# Shaping a minibinder for a flavodoxin domain

This site on a flavodoxin domain-containing protein from Oscillospiraceae mixes greasy side chains with charged ones, mostly lysine and arginine. A binder has to cover the greasy surface while leaving each nearby charge either a partner or access to water.

Target sequence: MKAEAIVYTSCTGNTRRYAYMLGKAANLPVLDLKEANLAPNTPVIYLGWLMAGGVKGLKQARKRFDVRAVCAVGMAVPSKEGKEKMARDNGLDDGVRLFYLRGGYAPKQLPWLYRTMMAVKTKSVLRQPVKTEADRMLRDAFVNGGSWVTEEQLAPVLAWLED

Starting minibinder, 82 residues: MSEELRREIMRLIKAFLRDYIEDPTFEHYLQLKEFVRLLRRRLRRRGVKDEEIKELFDEAEAYVKRNAGEEVARNYREYLRQ

Computed backbone of the complex, before any changes:
Amino acid sequence: MKAEAIVYTSCTGNTRRYAYMLGKAANLPVLDLKEANLAPNTPVIYLGWLMAGGVKGLKQARKRFDVRAVCAVGMAVPSKEGKEKMARDNGLDDGVRLFYLRGGYAPKQLPWLYRTMMAVKTKSVLRQPVKTEADRMLRDAFVNGGSWVTEEQLAPVLAWLED
Amino acid sequence: MSEELRREIMRLIKAFLRDYIEDPTFEHYLQLKEFVRLLRRRLRRRGVKDEEIKELFDEAEAYVKRNAGEEVARNYREYLRQ
């Protein structure tokens, strides 16, 4: 198993929304880094927001866990060269995959389009039964979010998990 | 409408379609139907003509036909773009 849990640090809510979406799709537990009660060196996927080229909380997570993949949540999609620099600047060498997830609004002239998409996705989340705390947290993340978050962006992460 | 807007609309329609084509659950059907319905309404409110809206959804149907075959494309036409 490439990862046994999902660990995240969030400031704006977008990282948390992606973490719970990924956890539901992959059937993995989702834990906030500050409250993660996992055995040392547990293999995890780590999600953190991107600030000034650094993934927030990554150093702390790597001290505690076996980070197998990093999802950097940012406002703009980096170029291929930008992704490679990001991996180097965060010390991600062989064996650690880096994924980028867009968390900001689309270009200024299109926010209504993305609000339309999010209205549909939020209504879909609201239709699902709330059986577990994870279900409730996913629902809360969508109801209180106002950003550009899509399941499509998680597809490469899910594909990596299934290899 | 602008080419940038048209391209982004098609990208989102295709994302919902791909979810449904690859995993045809009732929930994916509802998401697609809801998105098409809301998108049509909001395009009309923004002054997009019905002919241009039809062109968008016809392109989406062609995408379904190429990627999932005639039967799925007919179901999209009959049930999802209402």
């Amino acid at each position: 198993m490439k990862a046994e849990a999902i660990v995240y640090t969030s400031c704006t809510g977008n990282t948390r929304r992606y973490a719970y979406m990924l956890g539901k799709a992959a059937n993995l537990p989702v834990l906030d880094l500050k409250e993660a009660n996992l055995a040392p060196n547990t293999p995890v996927i780590y999600l953190g927001w991107l600030m000034a080229g650094g993934v927030k909380g990554l150093k702390q997570a790597r001290k505690r866990f076996d980070v197998r993949a990093v999802c950097a949540v940012g406002m703009a999609v980096p170029s291929k060269e930008g992704k490679e620099k990001m991996a180097r600047d965060n010390g991600l060498d062989d064996g650690v995959r880096l994924f980028y997830l867009r968390g900001g609004y689309a270009p200024k002239q299109l926010p209504w389009l993305y609000r339309t998409m999010m209205a549909v996705k939020t209504k879909s989340v609201l239709r699902q039964p709330v059986k577990t705390e994870a279900d409730r947290m996913l629902r809360d993340a969508f109801v209180n979010g106002g950003s550009w978050v899509t399941e499509e962006q998680l597809a490469p992460v899910l594909a990596w998990l299934e290899d | 409408m602008s080419e940038e807007l048209r391209r982004e609309i098609m990208r989102l329609i295709k994302a919902f379609l791909r979810d449904y084509i690859e995993d045809p659950t009732f929930e994916h059907y509802l998401q697609l139907k809801e998105f098409v319905r809301l998108l049509r309404r909001r395009l009309r409110r923004r002054g997009v003509k019905d002919e241009e809206i039809k062109e968008l959804f016809d392109e989406a149907e062609a995408y379904v036909k190429r990627n999932a075959g005639e039967e799925v494309a007919r179901n999209y036409r009959e049930y999802l773009r209402q």

All structures and binding outcomes here are computed, and none has been measured. Each round mutates the template, meaning the best binder so far. Target residues are marked as such; all others belong to the binder.

## Round 1: L12V+E27H+R46L

L12 rests against target L113, Y114 and M117, E27 bonds to target S124 and R127, and R46 lies on target W112. Is binding better after these mutations, or not?

Prediction: Not. It is computed to be far worse.

No reliable complex emerges. Losing the salt bridge from E27 may contribute, but the effects cannot be separated.

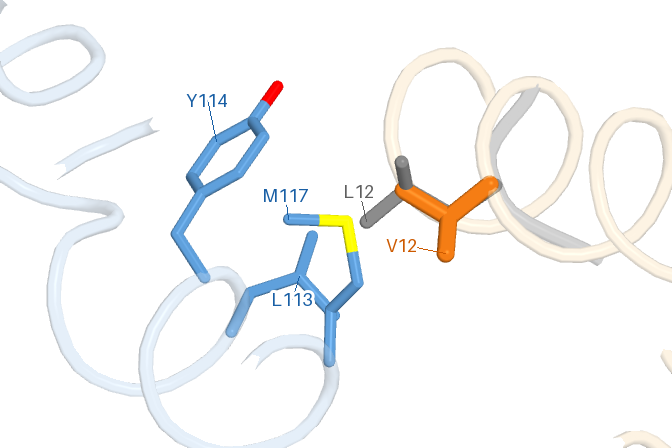
L12V overlaid on the earlier pose, with the old side chain gray, the new one orange, and target L113, Y114 and M117 blue. Each close-up shows one of several predicted models, with close polar atoms joined by dashes; some don't hold up in repeat predictions, and the text doesn't count them.

## Round 2: E8W+R42H+L43F

E8 touches target L110 and hydrogen-bonds to target Y114. R42 and L43 meet target W112, and R42 also bonds to target T116. Are these mutations worth making?

Prediction: Probably not; binding is expected to fall sharply.

The binder's placement is uncertain. The added rings may crowd the interface.

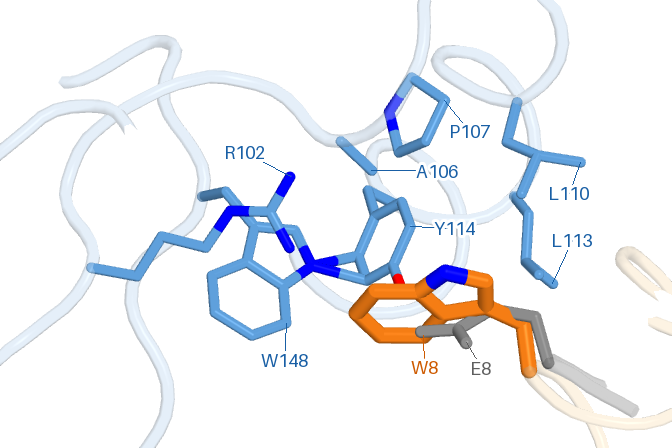
E8W overlaid on the earlier pose, near target L110, L113, Y114 and W148.

## Round 3: D19W+Q31W

D19 forms a salt bridge with target K121, while Q31 hydrogen-bonds to target K121 and S124. How do tryptophans here change binding?

Prediction: They severely erode modelled binding.

No convincing pose is found. Together the mutations plausibly deprive that lysine of polar partners.

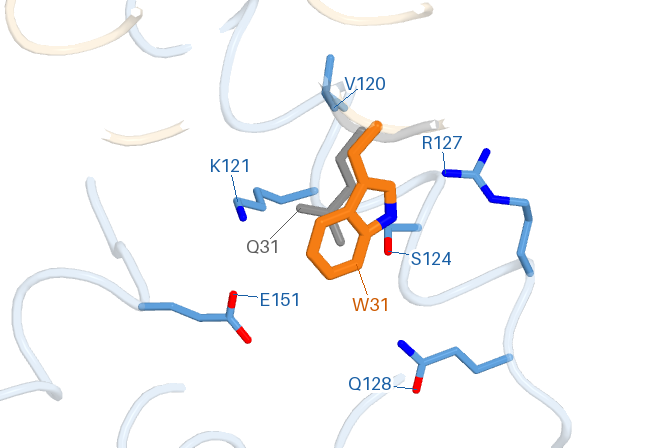
Q31W overlaid on the earlier pose, near target V120, K121 and S124.

## Round 4: E8N+R11F+L80I

In helix 1, E8 and R11 hydrogen-bond to target Y114, and R11 also reaches target W148 and E152. L80, in helix 4, makes no lasting contact. Does this combination strengthen binding?

Prediction: Yes, computed binding strengthens. This becomes the template.

N8 bonds to target K56 and Y114, F11 settles against target M51 and G54, and L12 also gains target M51. I80 stays uninvolved. Engaging this target loop probably helps, though no mutation earns the credit alone.

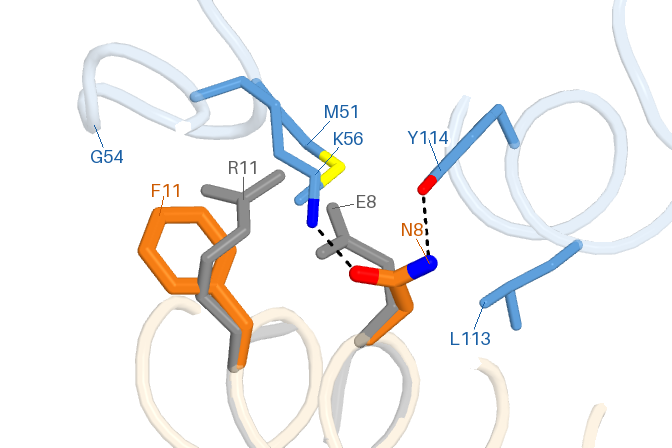
E8N and R11F, with the old binder overlaid on the new pose, near target M51, G54, K56 and Y114.

## Round 5: F35T+L38Y

In helix 2, F35 covers target T116, M117 and V120, and L38 touches the same threonine. Can these mutations be regarded as beneficial?

Prediction: No, they are expected to be highly detrimental.

The new contacts are uncertain. Threonine may leave the greasy patch underfilled, or tyrosine may crowd its edge.

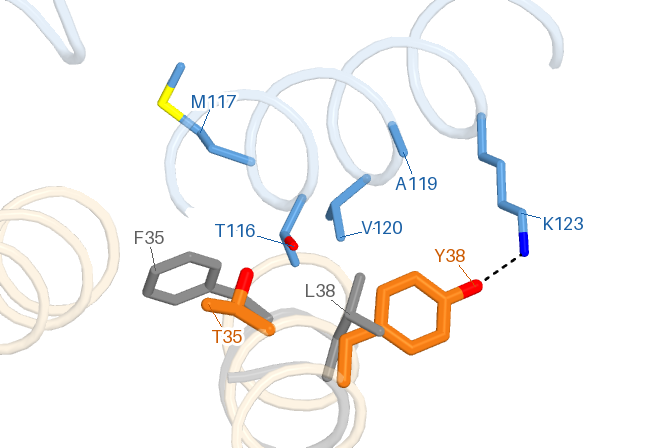
F35T and L38Y beside target T116, M117 and V120.

## Round 6: I9Y+E27S+L39H

I9 contacts target L113, E27 pairs with target R127, and L39 leans on target W112. Do these mutations improve affinity?

Prediction: No, predicted affinity drops steeply.

No dependable pose results. More polar groups at greasy contacts and a missing salt bridge are both plausible costs.

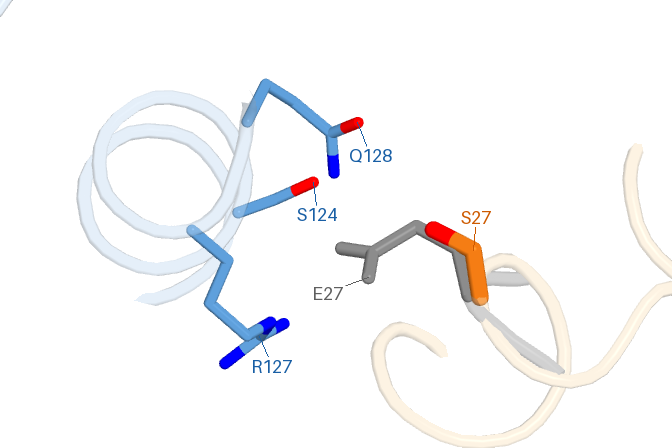
E27S overlaid on the earlier pose, near target S124, R127 and Q128.

## Round 7: R42H

R42 lies against target W112 and T116, hydrogen-bonding to the latter. Is binding better with histidine here, or not?

Prediction: Not. On this template, modelled binding is much worse.

H42 keeps the tryptophan contact and hydrogen bond but stops packing against target T116. F11 and L12 lose target M51 and L43 loses target W112, while E4 and L5 gain target Q109 and L110, respectively. This suggests a shift of the whole binder, which may matter more than the local chemistry.

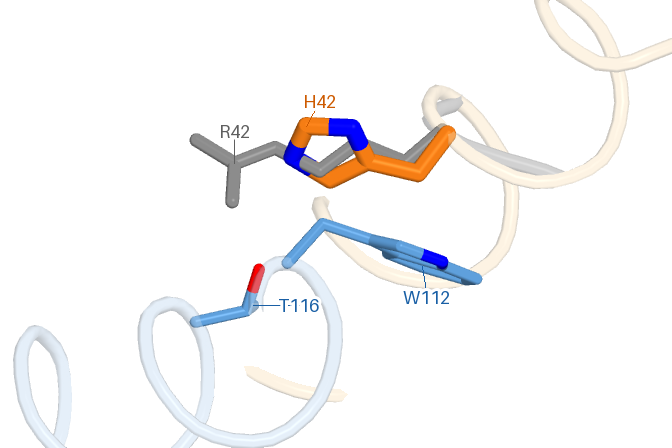
R42H, with the old binder overlaid on the new pose, beside target W112 and T116.

## Round 8: R7T+F11Y+L38N

R7 grazes target Q60, F11 covers target M51 and G54, and L38 meets target T116. Is this set worth making?

Prediction: Probably not; weaker binding is expected.

T7 has no lasting contact, Y11 only brushes target Y114, and N38 skims target T116 and V120. The lost packing likely outweighs a new contact between N8 and target L110.

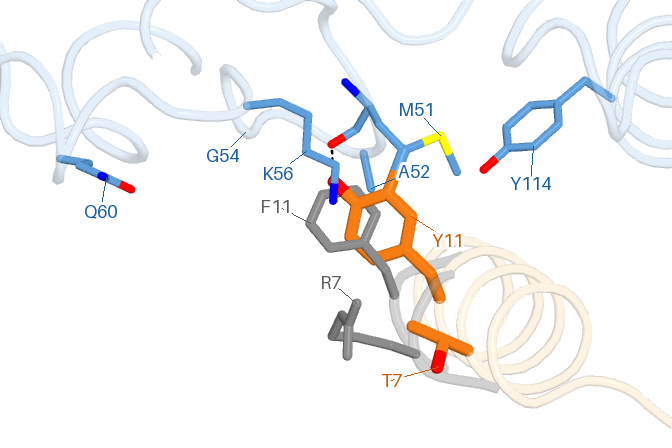
F11Y and R7T near target M51, G54, Q60 and Y114.

## Round 9: R7E+E22R

In helix 1, R7 just reaches target Q60, and E22 sits near target D89, another negative charge. How do these charge reversals change binding?

Prediction: They boost computed binding, and both join the template.

E7 remains marginal. R22 forms a salt bridge with target D89, although it is near target R88 and D19 now approaches target D89. Replacing repulsion with attraction at position 22 is a likely explanation, but neither mutation is tested alone.

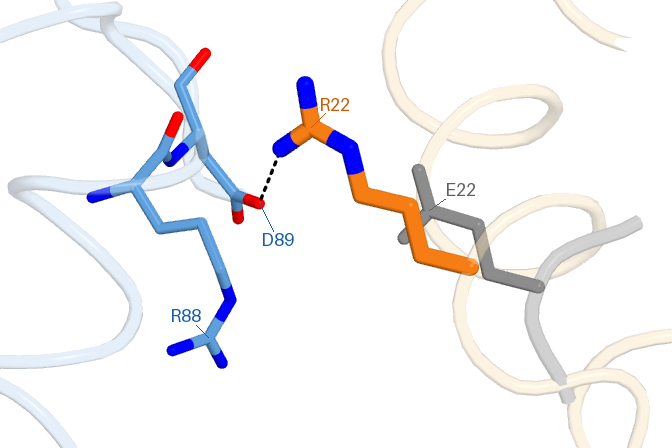
E22R beside target R88 and D89.

## Round 10: F16V+L39F

F16 spans target M117, V120 and K121, while L39 touches target W112. Does this pair strengthen binding?

Prediction: No, modelled binding gets weaker.

V16 retains only target M117. F39 adds target L113 and T116, but L5, E34 and F35 each lose packing. Extra bulk at position 39 apparently cannot make up for the losses.

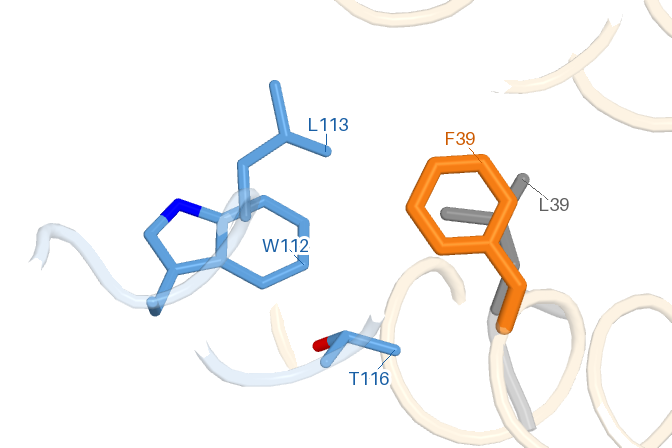
L39F against target W112, L113 and T116.

## Round 11: R42H

In the template that now includes R7E+E22R, R42 still meets target W112 and T116. Can histidine be regarded as beneficial here?

Prediction: No, it is computed to make little difference. The template keeps R42.

H42 preserves both the packing and the hydrogen bond. The contrast with round 7 suggests that histidine is tolerated when the surrounding interface holds, though the contacts do not reveal why it holds here.

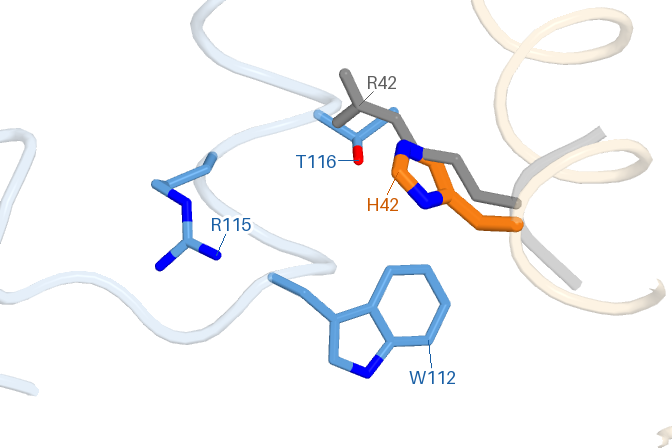
R42H near target W112, R115 and T116.

## Round 12: L5Y+A15I+L30Y

L5, A15 and L30 touch target W112, A52 and R127, respectively. Do these larger side chains improve affinity?

Prediction: No, expected affinity falls a long way.

Y5 loses its contact, while I15 and Y30 keep theirs. L12 leaves target M51, and D19 loses a salt bridge to target K85. Added bulk may prop helix 1 away from the surface.

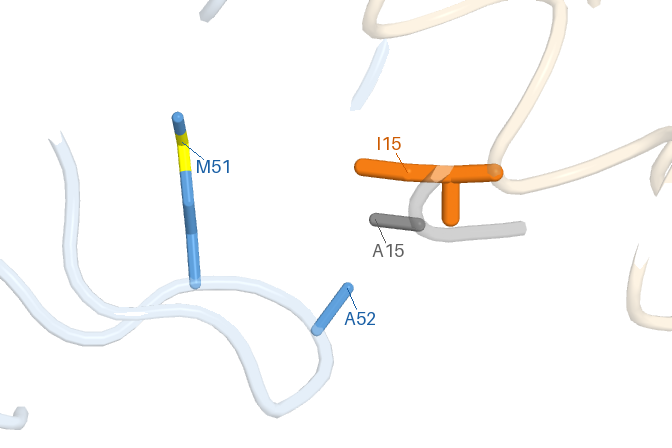
A15I beside target M51 and A52.

## Round 13: N8Q+R18Y+F35Y

N8 bonds to target K56 and Y114, R18 grazes target G54 and D89, and F35 covers target T116, M117 and V120. Is binding better afterward, or not?

Prediction: Not. Computed binding is far worse.

Q8 loses the hydrogen bonds, Y18 rests on target D89, and Y35 keeps the old contacts, while L39 leaves target W112. A longer amide may align poorly, and the hydroxyl of Y35 may be costly to bury.

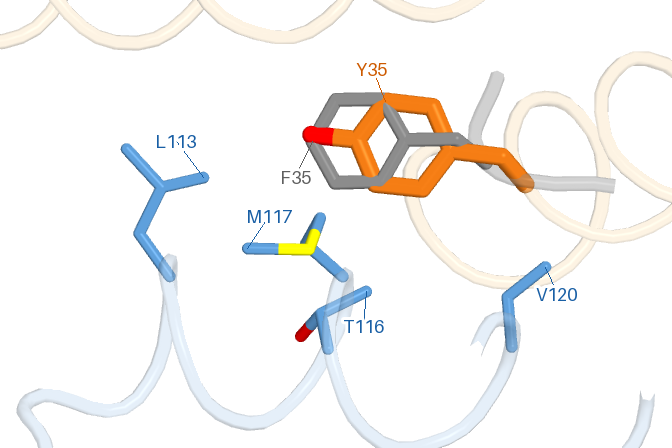
F35Y among target L113, T116, M117 and V120.

## Round 14: E7R+Y20F

E7 brushes target Q60, and Y20 has no persistent target contact. Are these mutations worthwhile?

Prediction: Probably not; binding is expected to decline.

Neither new residue steadily touches the target, so the contacts leave this result unexplained.

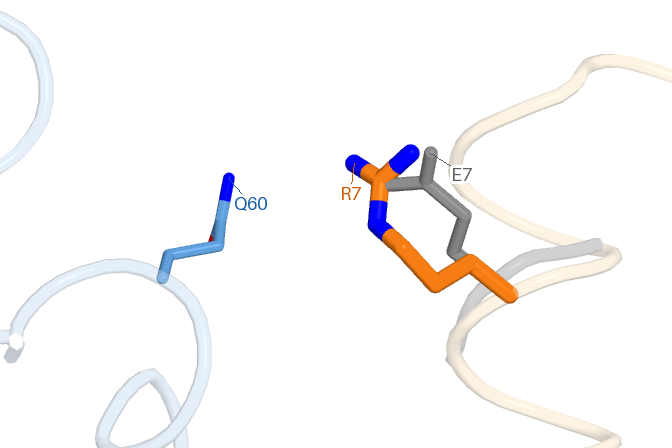
E7R near target Q60.

## Round 15: L12V

L12 nestles among target M51, L113, Y114 and M117. How does valine change binding?

Prediction: It leaves modelled binding about as it is. The template keeps L12.

V12 reaches the same partners, so a smaller aliphatic group seems sufficient. This points toward E27H or R46L as the trouble in round 1, although that template differs.

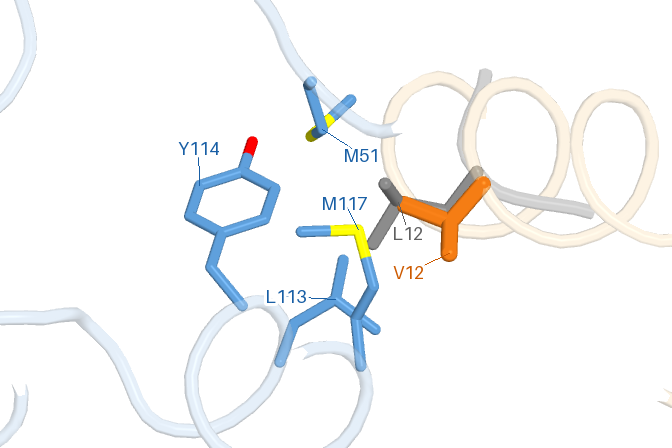
L12V among target M51, L113, Y114 and M117.

## Round 16: A15G

A15, in helix 1, rests against target A52. Does removing its methyl group strengthen binding?

Prediction: Yes, stronger binding is predicted, and G15 joins the template.

G15 only grazes target A52, so the contacts offer no clear explanation. Glycine usually costs helix stability, but here it may let the helix sit more comfortably against the target loop.

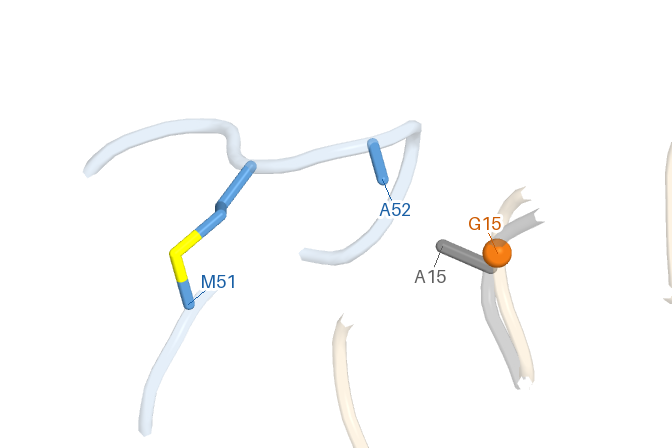
A15G beside target M51 and A52.

## Round 17: F11Y+L30F+Q31I

F11 covers target M51, G54 and K56, L30 skims target R127, and Q31 hydrogen-bonds to target K121 and S124. Can this set be regarded as beneficial?

Prediction: No, it is computed to be strongly detrimental.

Y11 loses target K56, F30 spreads over target K123, S124 and R127, and I31 packs without hydrogen bonds. D19 also loses its salt bridge to target K121. As in round 3, stranding that lysine may be costly.

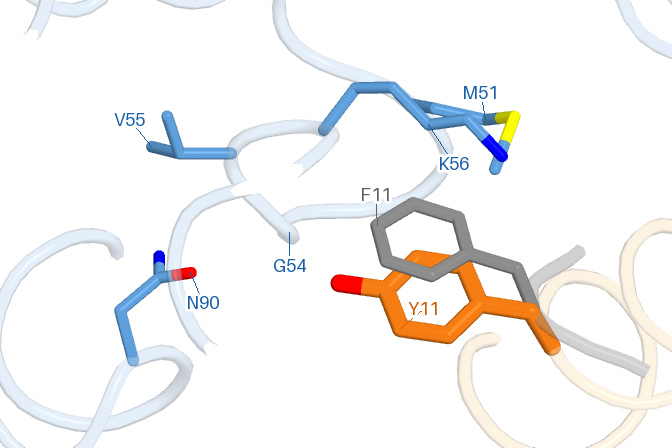
F11Y near target M51, G54 and K56.

## The final design

The best design carries E8N+R11F+L80I, R7E+E22R and A15G. It is predicted to bind far better than the starting design, with a confidently modelled interface.

Final sequence: MSEELRENIMFLIKGFLRDYIRDPTFEHYLQLKEFVRLLRRRLRRRGVKDEEIKELFDEAEAYVKRNAGEEVARNYREYIRQ

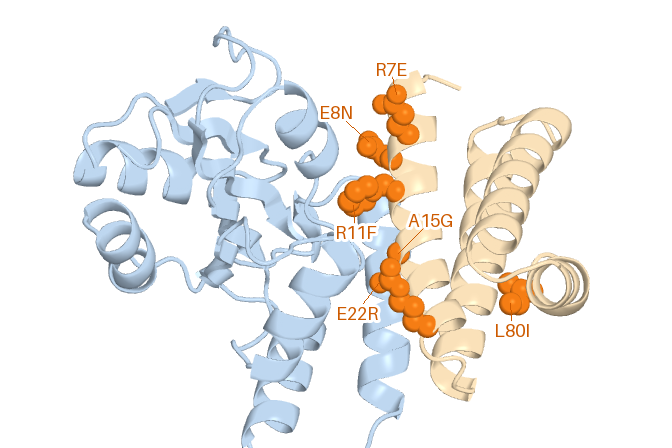
The final complex, with the target pale blue, the binder pale orange and the mutated side chains as orange spheres.

## What this target wants

The predictions favor a hydrophobic center. I9, L12, F16, F35 and L38 cover the target helix from L113 to V120, while L5, L39, R42, L43 and R46 surround target W112. Valine also serves at position 12. Facing the target loop from M51 to K56, the favored arrangement is a short amide at 8, phenylalanine at 11 and glycine at 15.

Around that center, the predictions favor matched polar partners: D19 for target K85 and K121, R22 for target D89, E27 for target R127, and Q31 for target K121 and S124.

They disfavor combinations that remove these partners, shrink F16 or F35, enlarge position 15, or put tyrosine at 11 or 35. Most of that evidence comes from grouped mutations; among the predicted gains, only A15G is isolated.